# Reading a minibinder interface on a monooxygenase, edit by edit

Target, a monooxygenase from Actinomycetota (possibly one domain of it): MTDRHVKMVGPVVRGMDADLAEAVIEAVEIDNPGAQVHVDDRGGYIRVSVPQRCRLTQTSLEEALGRPFPLAQLEPSLSAFAGRMNLTDDEIVWYLDRED

Starting minibinder, 94 residues: SLFSSPEEAKEKVRELIEKVGEEEMRYLADELQVLIDLGLDPEEDYDPSLAWRGIVKVAERYGIDLDELLRIVLVYLYMERPTENVRRVYEELN

The two are predicted to dock like this:
Amino acid sequence: MTDRHVKMVGPVVRGMDADLAEAVIEAVEIDNPGAQVHVDDRGGYIRVSVPQRCRLTQTSLEEALGRPFPLAQLEPSLSAFAGRMNLTDDEIVWYLDRED
Amino acid sequence: SLFSSPEEAKEKVRELIEKVGEEEMRYLADELQVLIDLGLDPEEDYDPSLAWRGIVKVAERYGIDLDELLRIVLVYLYMERPTENVRRVYEELN
Repeated sequence: MTDRHVKMVGPVVRGMDADLAEAVIEAVEIDNPGAQVHVDDRGGYIRVSVPQRCRLTQTSLEEALGRPFPLAQLEPSLSAFAGRMNLTDDEIVWYLDRED
Repeated sequence: SLFSSPEEAKEKVRELIEKVGEEEMRYLADELQVLIDLGLDPEEDYDPSLAWRGIVKVAERYGIDLDELLRIVLVYLYMERPTENVRRVYEELN
């Protein structure tokens, strides 16, 4: 069988706010049902990644945090990401570079 | 090399912490660690721009030369978290 390397996408989240970092993990699990969510804890930050497409909604993040949290306020806690990132008022999506 | 002596390097770290504070220094170290790890991850296609912008904003806020800031933060990071990747970068630049 030919090896295929599935491209992973998603955020790198600083670990200084541990509650927020854990809430992102939980929200990603909720918002990407059936997908294999990978979490790589590097001590000072975590990498959260999903094959091909990773969605994170404000609703799920607020539920995980237990408080209102405008999605734009997440960006200061993001250090990097794999794939391309699209931020709207309601969700962030990381996705693969598009081909025609 | 990064600095002319280990004592100069430690003094620069101390001076920077005094200027920006311990929380800002940890922030800078965290972001630099991300940049180092992503630069050495051979099969990942990460966009590191948020970490980079964060460091640049601190340099601008405090009026510190970016190259000098990065060198001092690298010394601090090596002292605090000498992971394999951090050690590799530190030794290459010394």

The binder sits on a patch of the target built from strand residues Val12, Arg14, Tyr45, Arg47 and Ser79 to Phe81 with Ala82, plus nearby loop residues such as Lys7, Met16, Arg42 to Gly44, Leu78 and Gly83. Two features matter for what follows. The patch is rich in positive charge (Arg14, Arg42, Arg47, Lys7), and between those charges lie greasy or aromatic surfaces (Val12, Tyr45, Phe81).

The starting binder meets it mostly with helix 2. Tyr27 and Glu31 lie against target Arg14, and Glu31 also hydrogen-bonds to Ser79. Gln33 and Val34 cover Tyr45, with Val34 reaching Val12 and Ser79 too. Asp37 forms a salt bridge with Arg42, and Asp41 forms one with Arg47. In the following loop, Tyr46 covers Val12, Phe81 and Ala82, while Asp47 pairs backbone to backbone with Phe81. On helix 3, Leu50 contacts Leu78, Ser79 and Phe81, and Ala51 pairs its backbone with Ser79.

Nothing here was tested at the bench: the structures are computed, and so is every effect on binding. In each trial, edits are made to the parent sequence, meaning the best-ranked design so far.

## 1. Y27E + L38A

Both edits fall on helix 2 of the binder. Tyr27 lies against target Arg14, and Leu38 makes only light contact with Arg47 and Ala80. The edits put an acid at 27 and trim 38 to a methyl group.

This variant ranks worse, so the parent sequence stays as it is. The model does give Glu27 a salt bridge with Arg14 and some contact with Met16, but Ala38 reaches nothing steadily. Elsewhere, Glu31 loses its hydrogen bond to Ser79 and Val34 its contact with Val12. A new charge pair apparently doesn't repay what is lost, though the trial can't say which edit costs more.

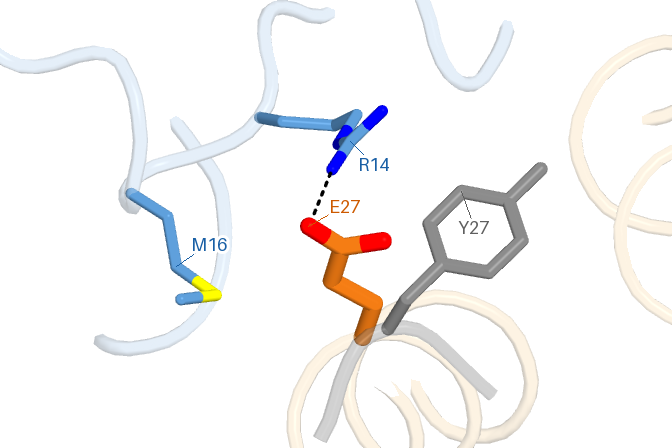
Close-up of Y27E, with the old side chain in gray, the new one in orange and target residues Arg14 and Met16 in blue. Dashes in these pictures mark polar contacts in a single prediction; the description keeps to bonds found in a majority of the models.

## 2. D41E + Y46L

Asp41, near the end of helix 2, forms a salt bridge with target Arg47. Tyr46, in the loop after it, covers Val12, Phe81 and Ala82. The first edit lengthens an acid by one carbon; the second swaps an aromatic ring for a smaller aliphatic side chain.

Together they rank far worse, and the parent sequence is kept. Glu41 now pairs with Arg42 instead of Arg47. Leu46 still touches Phe81 and Ala82, and adds Arg47, but no longer reaches Val12, which Val34 also lets go. Losing cover over Val12 is a plausible part of the cost, with the blame unassigned between the two edits.

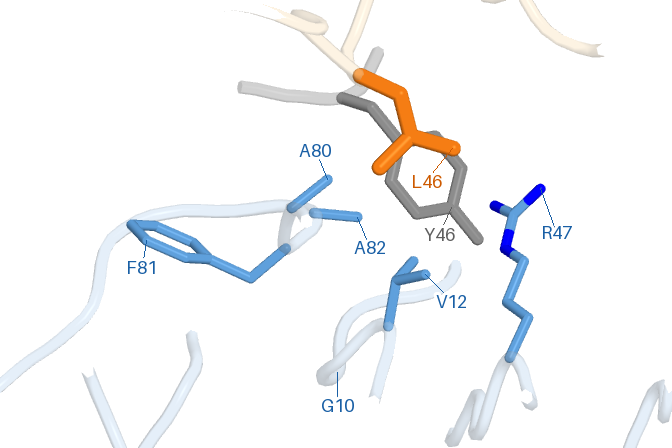
Close-up of Y46L beside target residues Val12, Arg47, Phe81 and Ala82.

## 3. L38T + L50V

Leu38 returns, this time changed to threonine, which is smaller and more polar. The other edit shortens Leu50, a helix 3 residue that contacts target Leu78, Ser79 and Phe81.

The pair is expected to hurt binding, and the parent sequence is unchanged. Val50 keeps only Ser79, and Thr38 only brushes Arg47. Asp41 gains a salt bridge with Arg42, and binder Arg81 now rests on Gly43, yet neither rescues the ranking. The likeliest reading is lost greasy contact, without a way to divide it between the two positions.

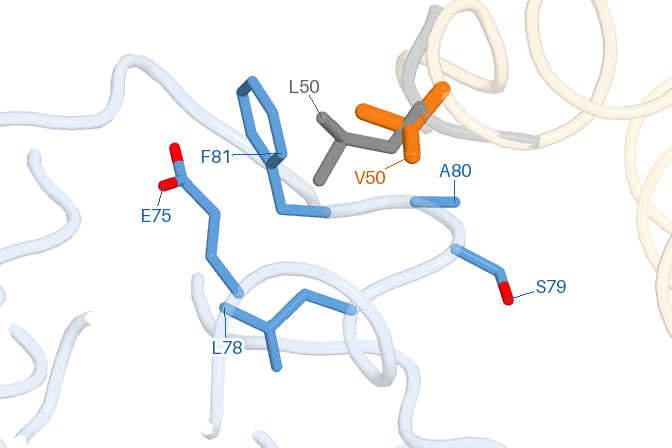
Close-up of L50V beside target residues Leu78, Ser79 and Phe81.

## 4. P42N

Pro42 sits in the loop just after helix 2 and has no steady contact with the target. The edit replaces its rigid ring with a flexible, polar asparagine.

This one ranks better, and P42N is carried forward into the parent sequence. Asn42 touches nothing on the target either. What changes is next door: Asp41 adds a salt bridge with Arg42, and Glu43 gains one with Arg47. Perhaps the less rigid residue lets its acidic neighbors settle better against the arginines, but that is an inference from the model.

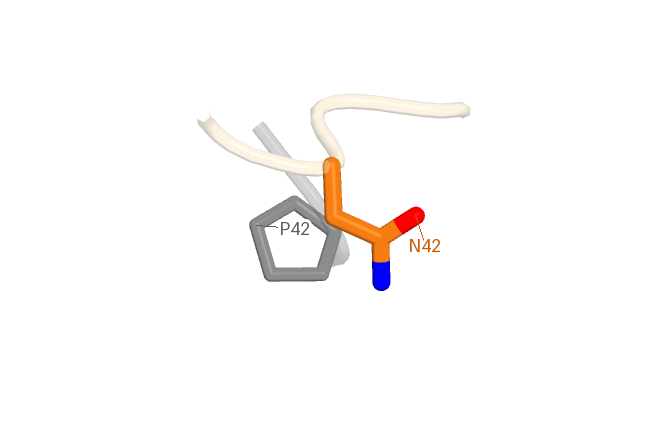
Close-up of P42N, with no target residue near enough to be drawn.

## 5. A51V + R81Q

Ala51, on helix 3, lies close against target Ser79 and pairs with it backbone to backbone. Arg81, in a later loop, only grazes Arg42 and Gly44. The edits add bulk at 51 and remove a charge at 81.

The outcome is a large drop: the variant ranks far worse and is not adopted. Oddly, Val51 keeps both of Ala51's contacts, while Gln81 has none that last. The losses are spread out: Glu31 comes off Arg14, Val34 off Val12, and Asp45 loses a backbone hydrogen bond with Gly83. Extra bulk at a close contact could push the binder out of place, but the two edits aren't separated here.

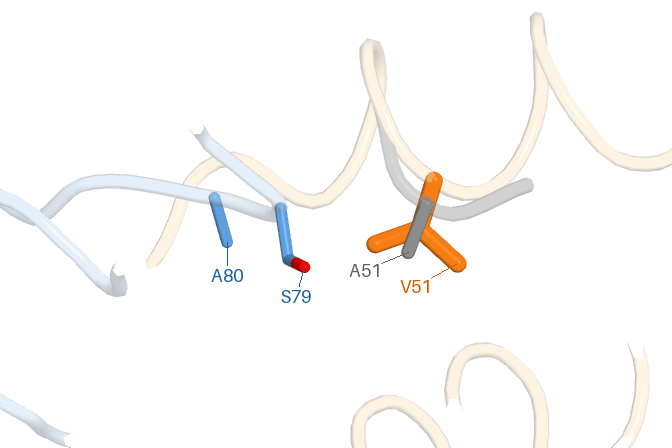
Close-up of A51V beside target residues Ser79 and Ala80.

## 6. E24D

Glu24 is on helix 2 but has no steady contact with the target. Aspartate keeps the negative charge on a side chain one carbon shorter.

The two designs rank about the same, so the parent sequence stays. Asp24 makes no target contact either, and nothing else at the interface shifts. A conservative edit away from the target would be expected to do little.

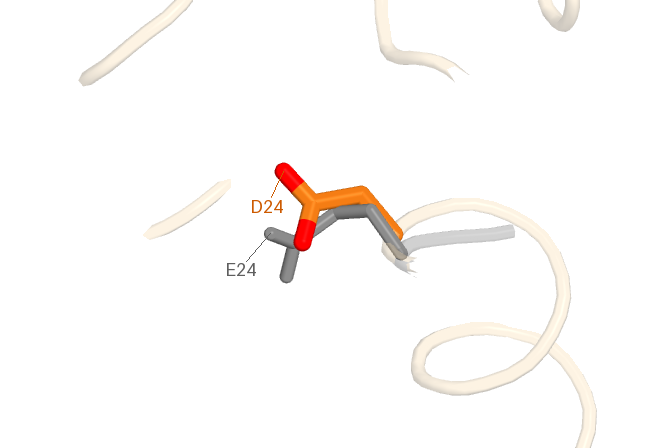
Close-up of E24D, with no target residue near enough to be drawn.

## 7. L38K

Position 38 is edited again, now on its own. Leu38 lightly touches target Arg47 and Ala80, and lysine replaces its greasy side chain with a long, positively charged one.

It ranks far worse, and the edit is dropped. Lys38 finds no steady partner. Tyr46 picks up Arg47 and Ala80, but Val34 leaves Val12, Asp47 leaves Phe81, and the backbone bond between Asp45 and Gly83 goes. A positive charge near Arg47 is a reasonable suspect, and with a single edit the effect does belong to this position.

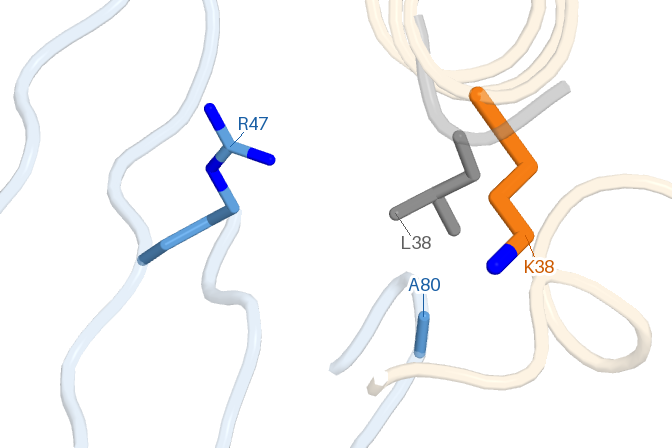
Close-up of L38K beside target residues Arg47 and Ala80.

## 8. D37I + D47Y

Asp37 is a busy helix 2 residue: it forms a salt bridge with target Arg42, and it both hydrogen-bonds to Tyr45 and lies against it. Asp47, in the loop, pairs its backbone with Phe81 and rests on that residue. One acid becomes a greasy branched residue, the other a large aromatic.

The variant ranks far worse, leaving the parent sequence in place. The model can't settle on a reliable way for it to dock, so there are no new contacts to interpret. Isoleucine can't form a salt bridge with Arg42, which may contribute, but D47Y could matter just as much.

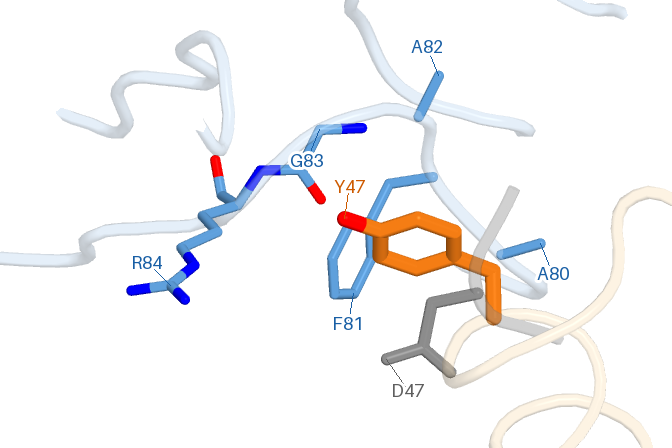
Close-up of D47Y, with the variant laid onto the earlier design's pose, beside target residues Phe81, Ala82 and Gly83.

## 9. E43R + Y46N

Glu43 forms a salt bridge with target Arg47, and Tyr46 covers Val12, Phe81 and Ala82. The edits reverse the charge at 43 and replace the ring at 46 with a small polar side chain.

No real difference shows in the ranking, and the parent sequence stays. Arg43 sits near Arg47, a like charge, but its side chain hydrogen-bonds to the backbone of Met8. Asn46 hydrogen-bonds to Arg47. Glu31 loses its contact with Arg14, and Asp41 its salt bridge with Arg42. The new polar bonds may offset the losses, so neither original residue looks strictly required, at least when both change together.

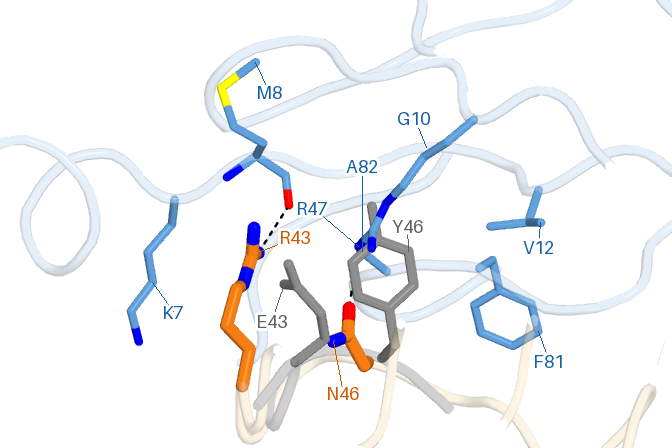
Close-up of Y46N and E43R beside target residues Met8, Val12, Arg47 and Phe81.

## 10. E23Q + E31R

Glu23 grazes target Met16. Glu31 does far more: it rests against Arg14, forms a salt bridge with it and hydrogen-bonds to Ser79. The edits neutralize the first acid and reverse the charge of the second.

Surprisingly, the result is level with the parent sequence, which is kept. Arg31 merely brushes Pro76, and Gln23 has no lasting contact. Asp30, one residue along, now forms a salt bridge with Arg14, which may cover for the missing Glu31. Gln33 and Asp37 each lose a bond to Arg42, while Glu43 and Tyr46 move onto Arg47.

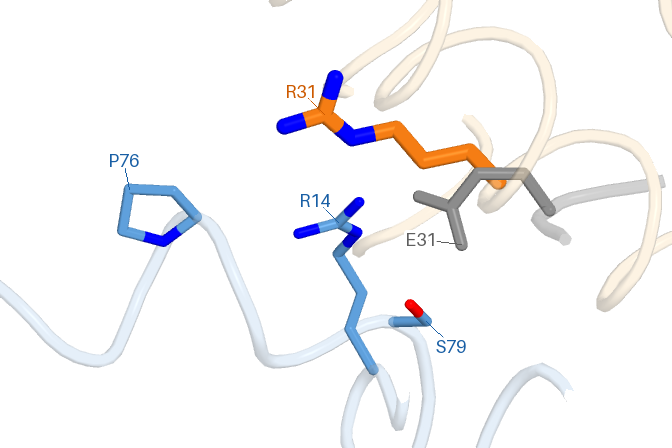
Close-up of E31R beside target residues Arg14, Pro76 and Ser79.

## 11. E43Y

Glu43 is edited alone this time. It forms a salt bridge with target Arg47, and tyrosine trades the charge for a bulky ring.

The edit ranks worse and isn't kept. Tyr43 finds no steady place on the target. Tyr46 now hydrogen-bonds to Arg47 and lies against it, but Asp41 loses its own salt bridge there, Asp47 leaves Phe81, and Asp45 drops its backbone bond with Gly83. Loss of charge can't be the whole story, since arginine at 43 came out level alongside Y46N. A bulky ring with nowhere to rest fits the contacts better.

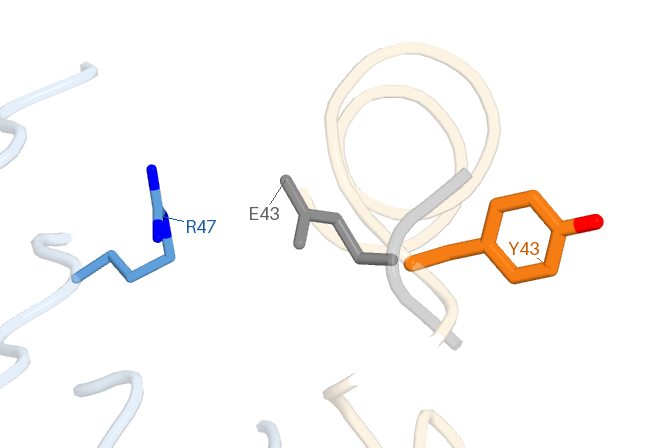
Close-up of E43Y beside target residue Arg47.

## 12. R81V

Arg81 grazes target Arg42 and Gly44 from its loop. Valine is shorter and uncharged.

The ranking hardly moves, and the parent sequence stands. Val81 touches nothing steadily, and no other contact changes. The arginine's light touch seems to contribute little, as might be expected for a positive side chain beside Arg42.

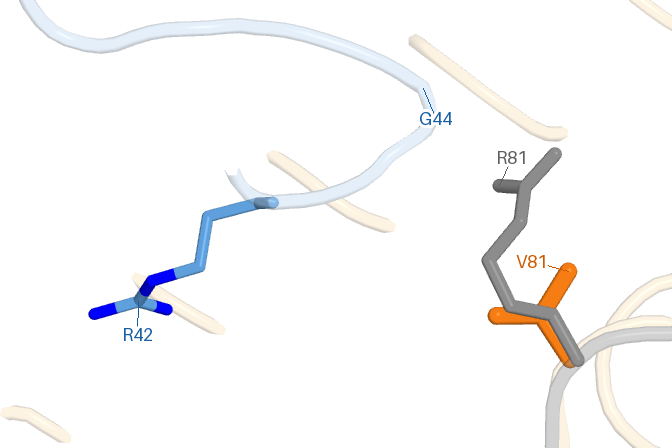
Close-up of R81V beside target residues Arg42 and Gly44.

## 13. D37R

Asp37 forms a salt bridge with target Arg42 and a hydrogen bond to Tyr45. Here it alone changes, to arginine, which reverses its charge.

The edit is expected to hurt badly: it ranks far worse, and the parent sequence stays. Arg37 still lies against Arg42 and Tyr45, but now brings a like charge to Arg42. Gln33 loses both its bond to the backbone of Arg42 and its contact with Tyr45, and Val34 leaves Val12. Asp30 gains a salt bridge with Arg14, which evidently isn't enough. Charge repulsion is the natural explanation.

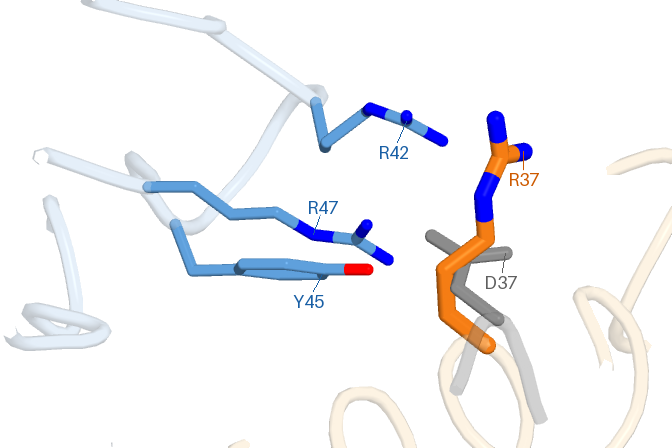
Close-up of D37R beside target residues Arg42, Tyr45 and Arg47.

## 14. L50P + R81Y

Leu50, near the start of helix 3, contacts target Leu78, Ser79 and Phe81. Arg81 grazes Arg42 and Gly44. Proline is compact and rigid; tyrosine brings a ring and a hydroxyl group.

The pair ranks better, and both edits join the parent sequence. Pro50 trades Leu78 for Ala80 and keeps Ser79 and Phe81. Tyr81's side chain hydrogen-bonds to the backbone of Arg42, and its ring rests on Gly43. Asp30 also gains a salt bridge with Arg14. Trial 12 suggests that merely removing Arg81 is neutral, so the new contacts of Tyr81, the proline, or both may be responsible.

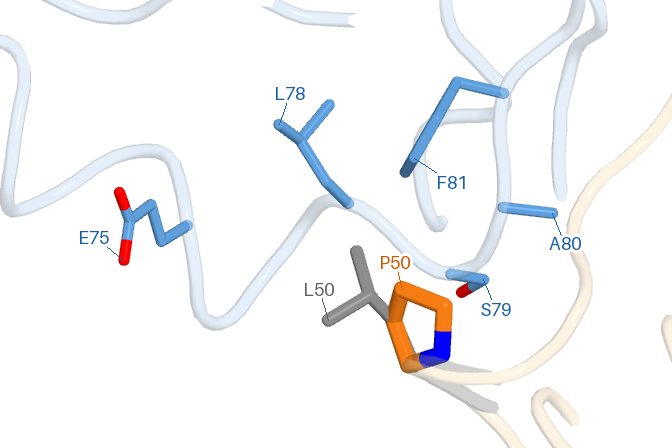
Close-up of L50P beside target residues Leu78, Ser79, Ala80 and Phe81.

## 15. D30V + D41E

Asp30, on helix 2, forms a salt bridge with target Arg14 and touches Gly44. Asp41 forms salt bridges with both Arg42 and Arg47. One edit gives up a charge for a greasy side chain; the other lengthens an acid.

This variant ranks better, and both edits are carried forward. Val30 lies across Arg14, Gly44 and Tyr45, and Glu31 takes up the salt bridge with Arg14. Glu41 keeps both of its arginines. One reading is that valine suits the surface by Tyr45 while Glu31 handles the charge. D41E also appeared in trial 2, which went badly, so it isn't harmful in every setting.

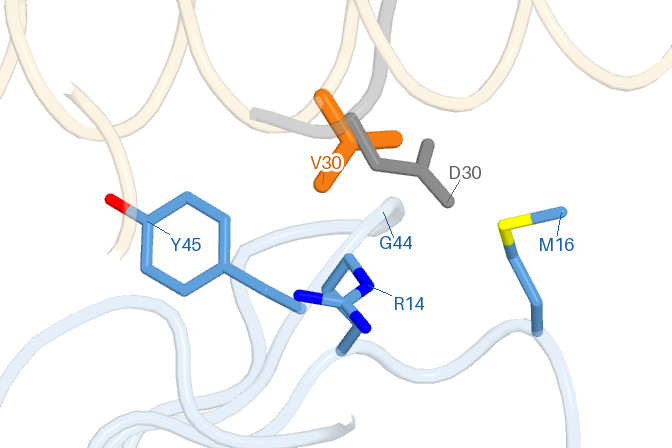
Close-up of D30V beside target residues Arg14, Gly44 and Tyr45.

## 16. Y27F + V34A

Tyr27 lies against target Arg14, and Val34 fills the space between Val12, Tyr45 and Ser79. The edits remove a hydroxyl group at 27 and most of the side chain at 34.

The combination ranks worse, so the parent sequence is retained. Phe27 holds Arg14 and adds Met16. Ala34 keeps only Tyr45, and Val30 loses its own contact with that residue. The contacts point toward the smaller side chain at 34 as the weak spot, but they don't prove it.

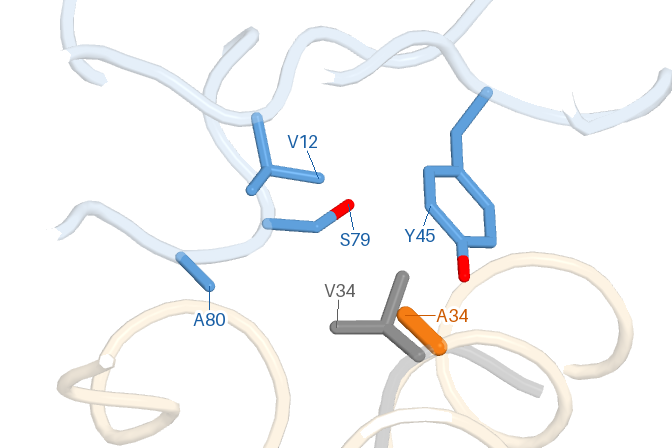
Close-up of V34A beside target residues Val12, Tyr45 and Ser79.

## 17. V30D + L38T

Val30 lies on target Arg14, Gly44 and Tyr45, and Leu38 lightly touches Arg47 and Ala80. The first edit restores the earlier aspartate; the second puts threonine at 38 again.

It ranks worse, and neither edit is adopted. Asp30 recovers its salt bridge with Arg14 but loses Tyr45, while Glu31 gives up its own bridge to Arg14. Val34 leaves Val12, and Asp45 loses a salt bridge with Lys7. Swapping one acid's bridge for another's, at the price of greasy contact, would fit a decline, though L38T may share in it.

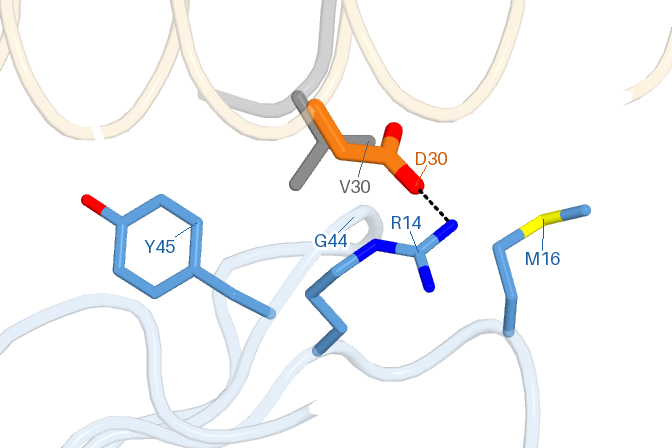
Close-up of V30D beside target residues Arg14, Gly44 and Tyr45.

## 18. Q33D + P50V

The side chain of Gln33 hydrogen-bonds to the backbone of target Arg42 and rests on Tyr45. Pro50 contacts Ser79, Ala80 and Phe81. The edits shorten and charge the first, and put valine at the second.

Binding is expected to suffer: the variant ranks worse, and the parent sequence stays. Asp33 has only a glancing touch on Arg42 and Tyr45. Val50 holds Leu78 and Ser79 but loses Ala80 and Phe81, and Tyr27 gains Met16. The shorter acid probably can't replace glutamine's contacts, but valine at 50 is an equally open suspect.

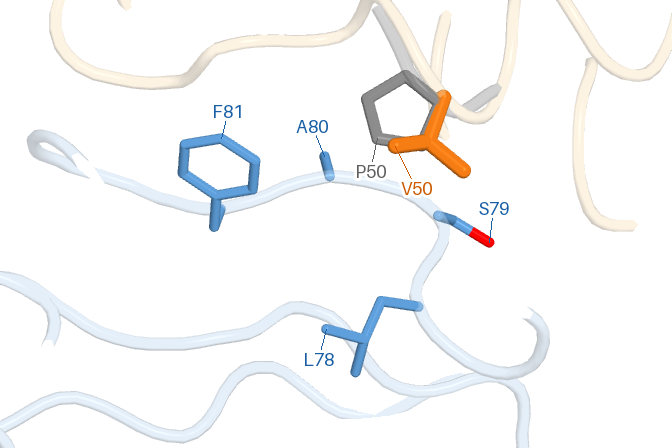
Close-up of P50V beside target residues Leu78, Ser79, Ala80 and Phe81.

## 19. D45K + P48H

Asp45, in the loop, forms a salt bridge with target Lys7 and a backbone hydrogen bond with Gly83. Pro48 lightly touches Ser79 and Ala80. The edits reverse the charge at 45 and bring an aromatic, polar ring to 48.

The variant ranks about level, and the parent sequence stays. Lys45 loses both bonds and rests on Ala82 instead; His48 touches the same residues as Pro48 did. Tyr27 gains Met16. The contacts alone don't explain why losing two bonds costs so little.

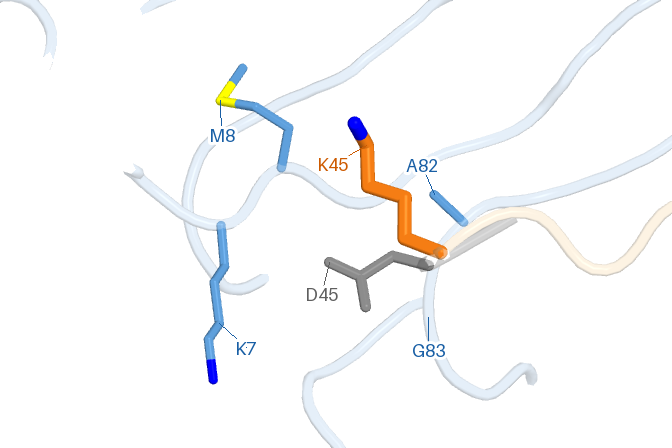
Close-up of D45K beside target residues Lys7, Ala82 and Gly83.

## The best design and what this target wants

The best-ranked design is the one from trial 15, which carries P42N, L50P, R81Y, D30V and D41E. It ranks far better than the starting binder, and its modelled interface is confident.

Final sequence: SLFSSPEEAKEKVRELIEKVGEEEMRYLAVELQVLIDLGLENEEDYDPSPAWRGIVKVAERYGIDLDELLRIVLVYLYMEYPTENVRRVYEELN

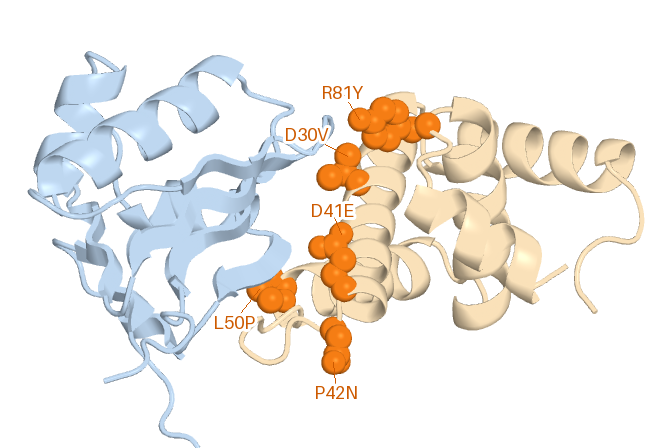
The whole final complex, with the target in pale blue, the binder in pale orange and the side chains that differ from the start as orange spheres.

The predictions favor an acidic helix 2 facing the target's arginines, with greasy side chains set between the charges. Position 37 is the clearest case: keep aspartate there for Arg42 and Tyr45, and avoid arginine. An acid at 41 serves Arg42 and Arg47, and glutamate works in the final design. Glu31 pairs with Arg14, yet it is replaceable in at least one background.

Between the charges, valine at 30 and 34 suits the surface around Tyr45, with Val34 also reaching Val12. Leucine is the best choice seen at 38, where lysine alone is strongly disfavored; alanine and threonine appear only in pairs that rank worse. Tyrosine at 27 and glutamine at 33 are also worth keeping, though their replacements were never tried alone.

Near Ser79 and Phe81, a compact proline at 50 is favored over valine, and alanine at 51 looks safer than valine, both with the doubt that comes from paired edits. In the loops, asparagine at 42 helps without touching the target, tyrosine at 81 is a promising partner for the backbone of Arg42, and tyrosine at 43 is best avoided. Positions 45 and 46 tolerate some polar changes, although leucine at 46 appears in a pair that fares very badly.

The broader lesson is to count more than new bonds. Several variants gain a salt bridge and still rank worse, often while Val34 loses its hold on Val12.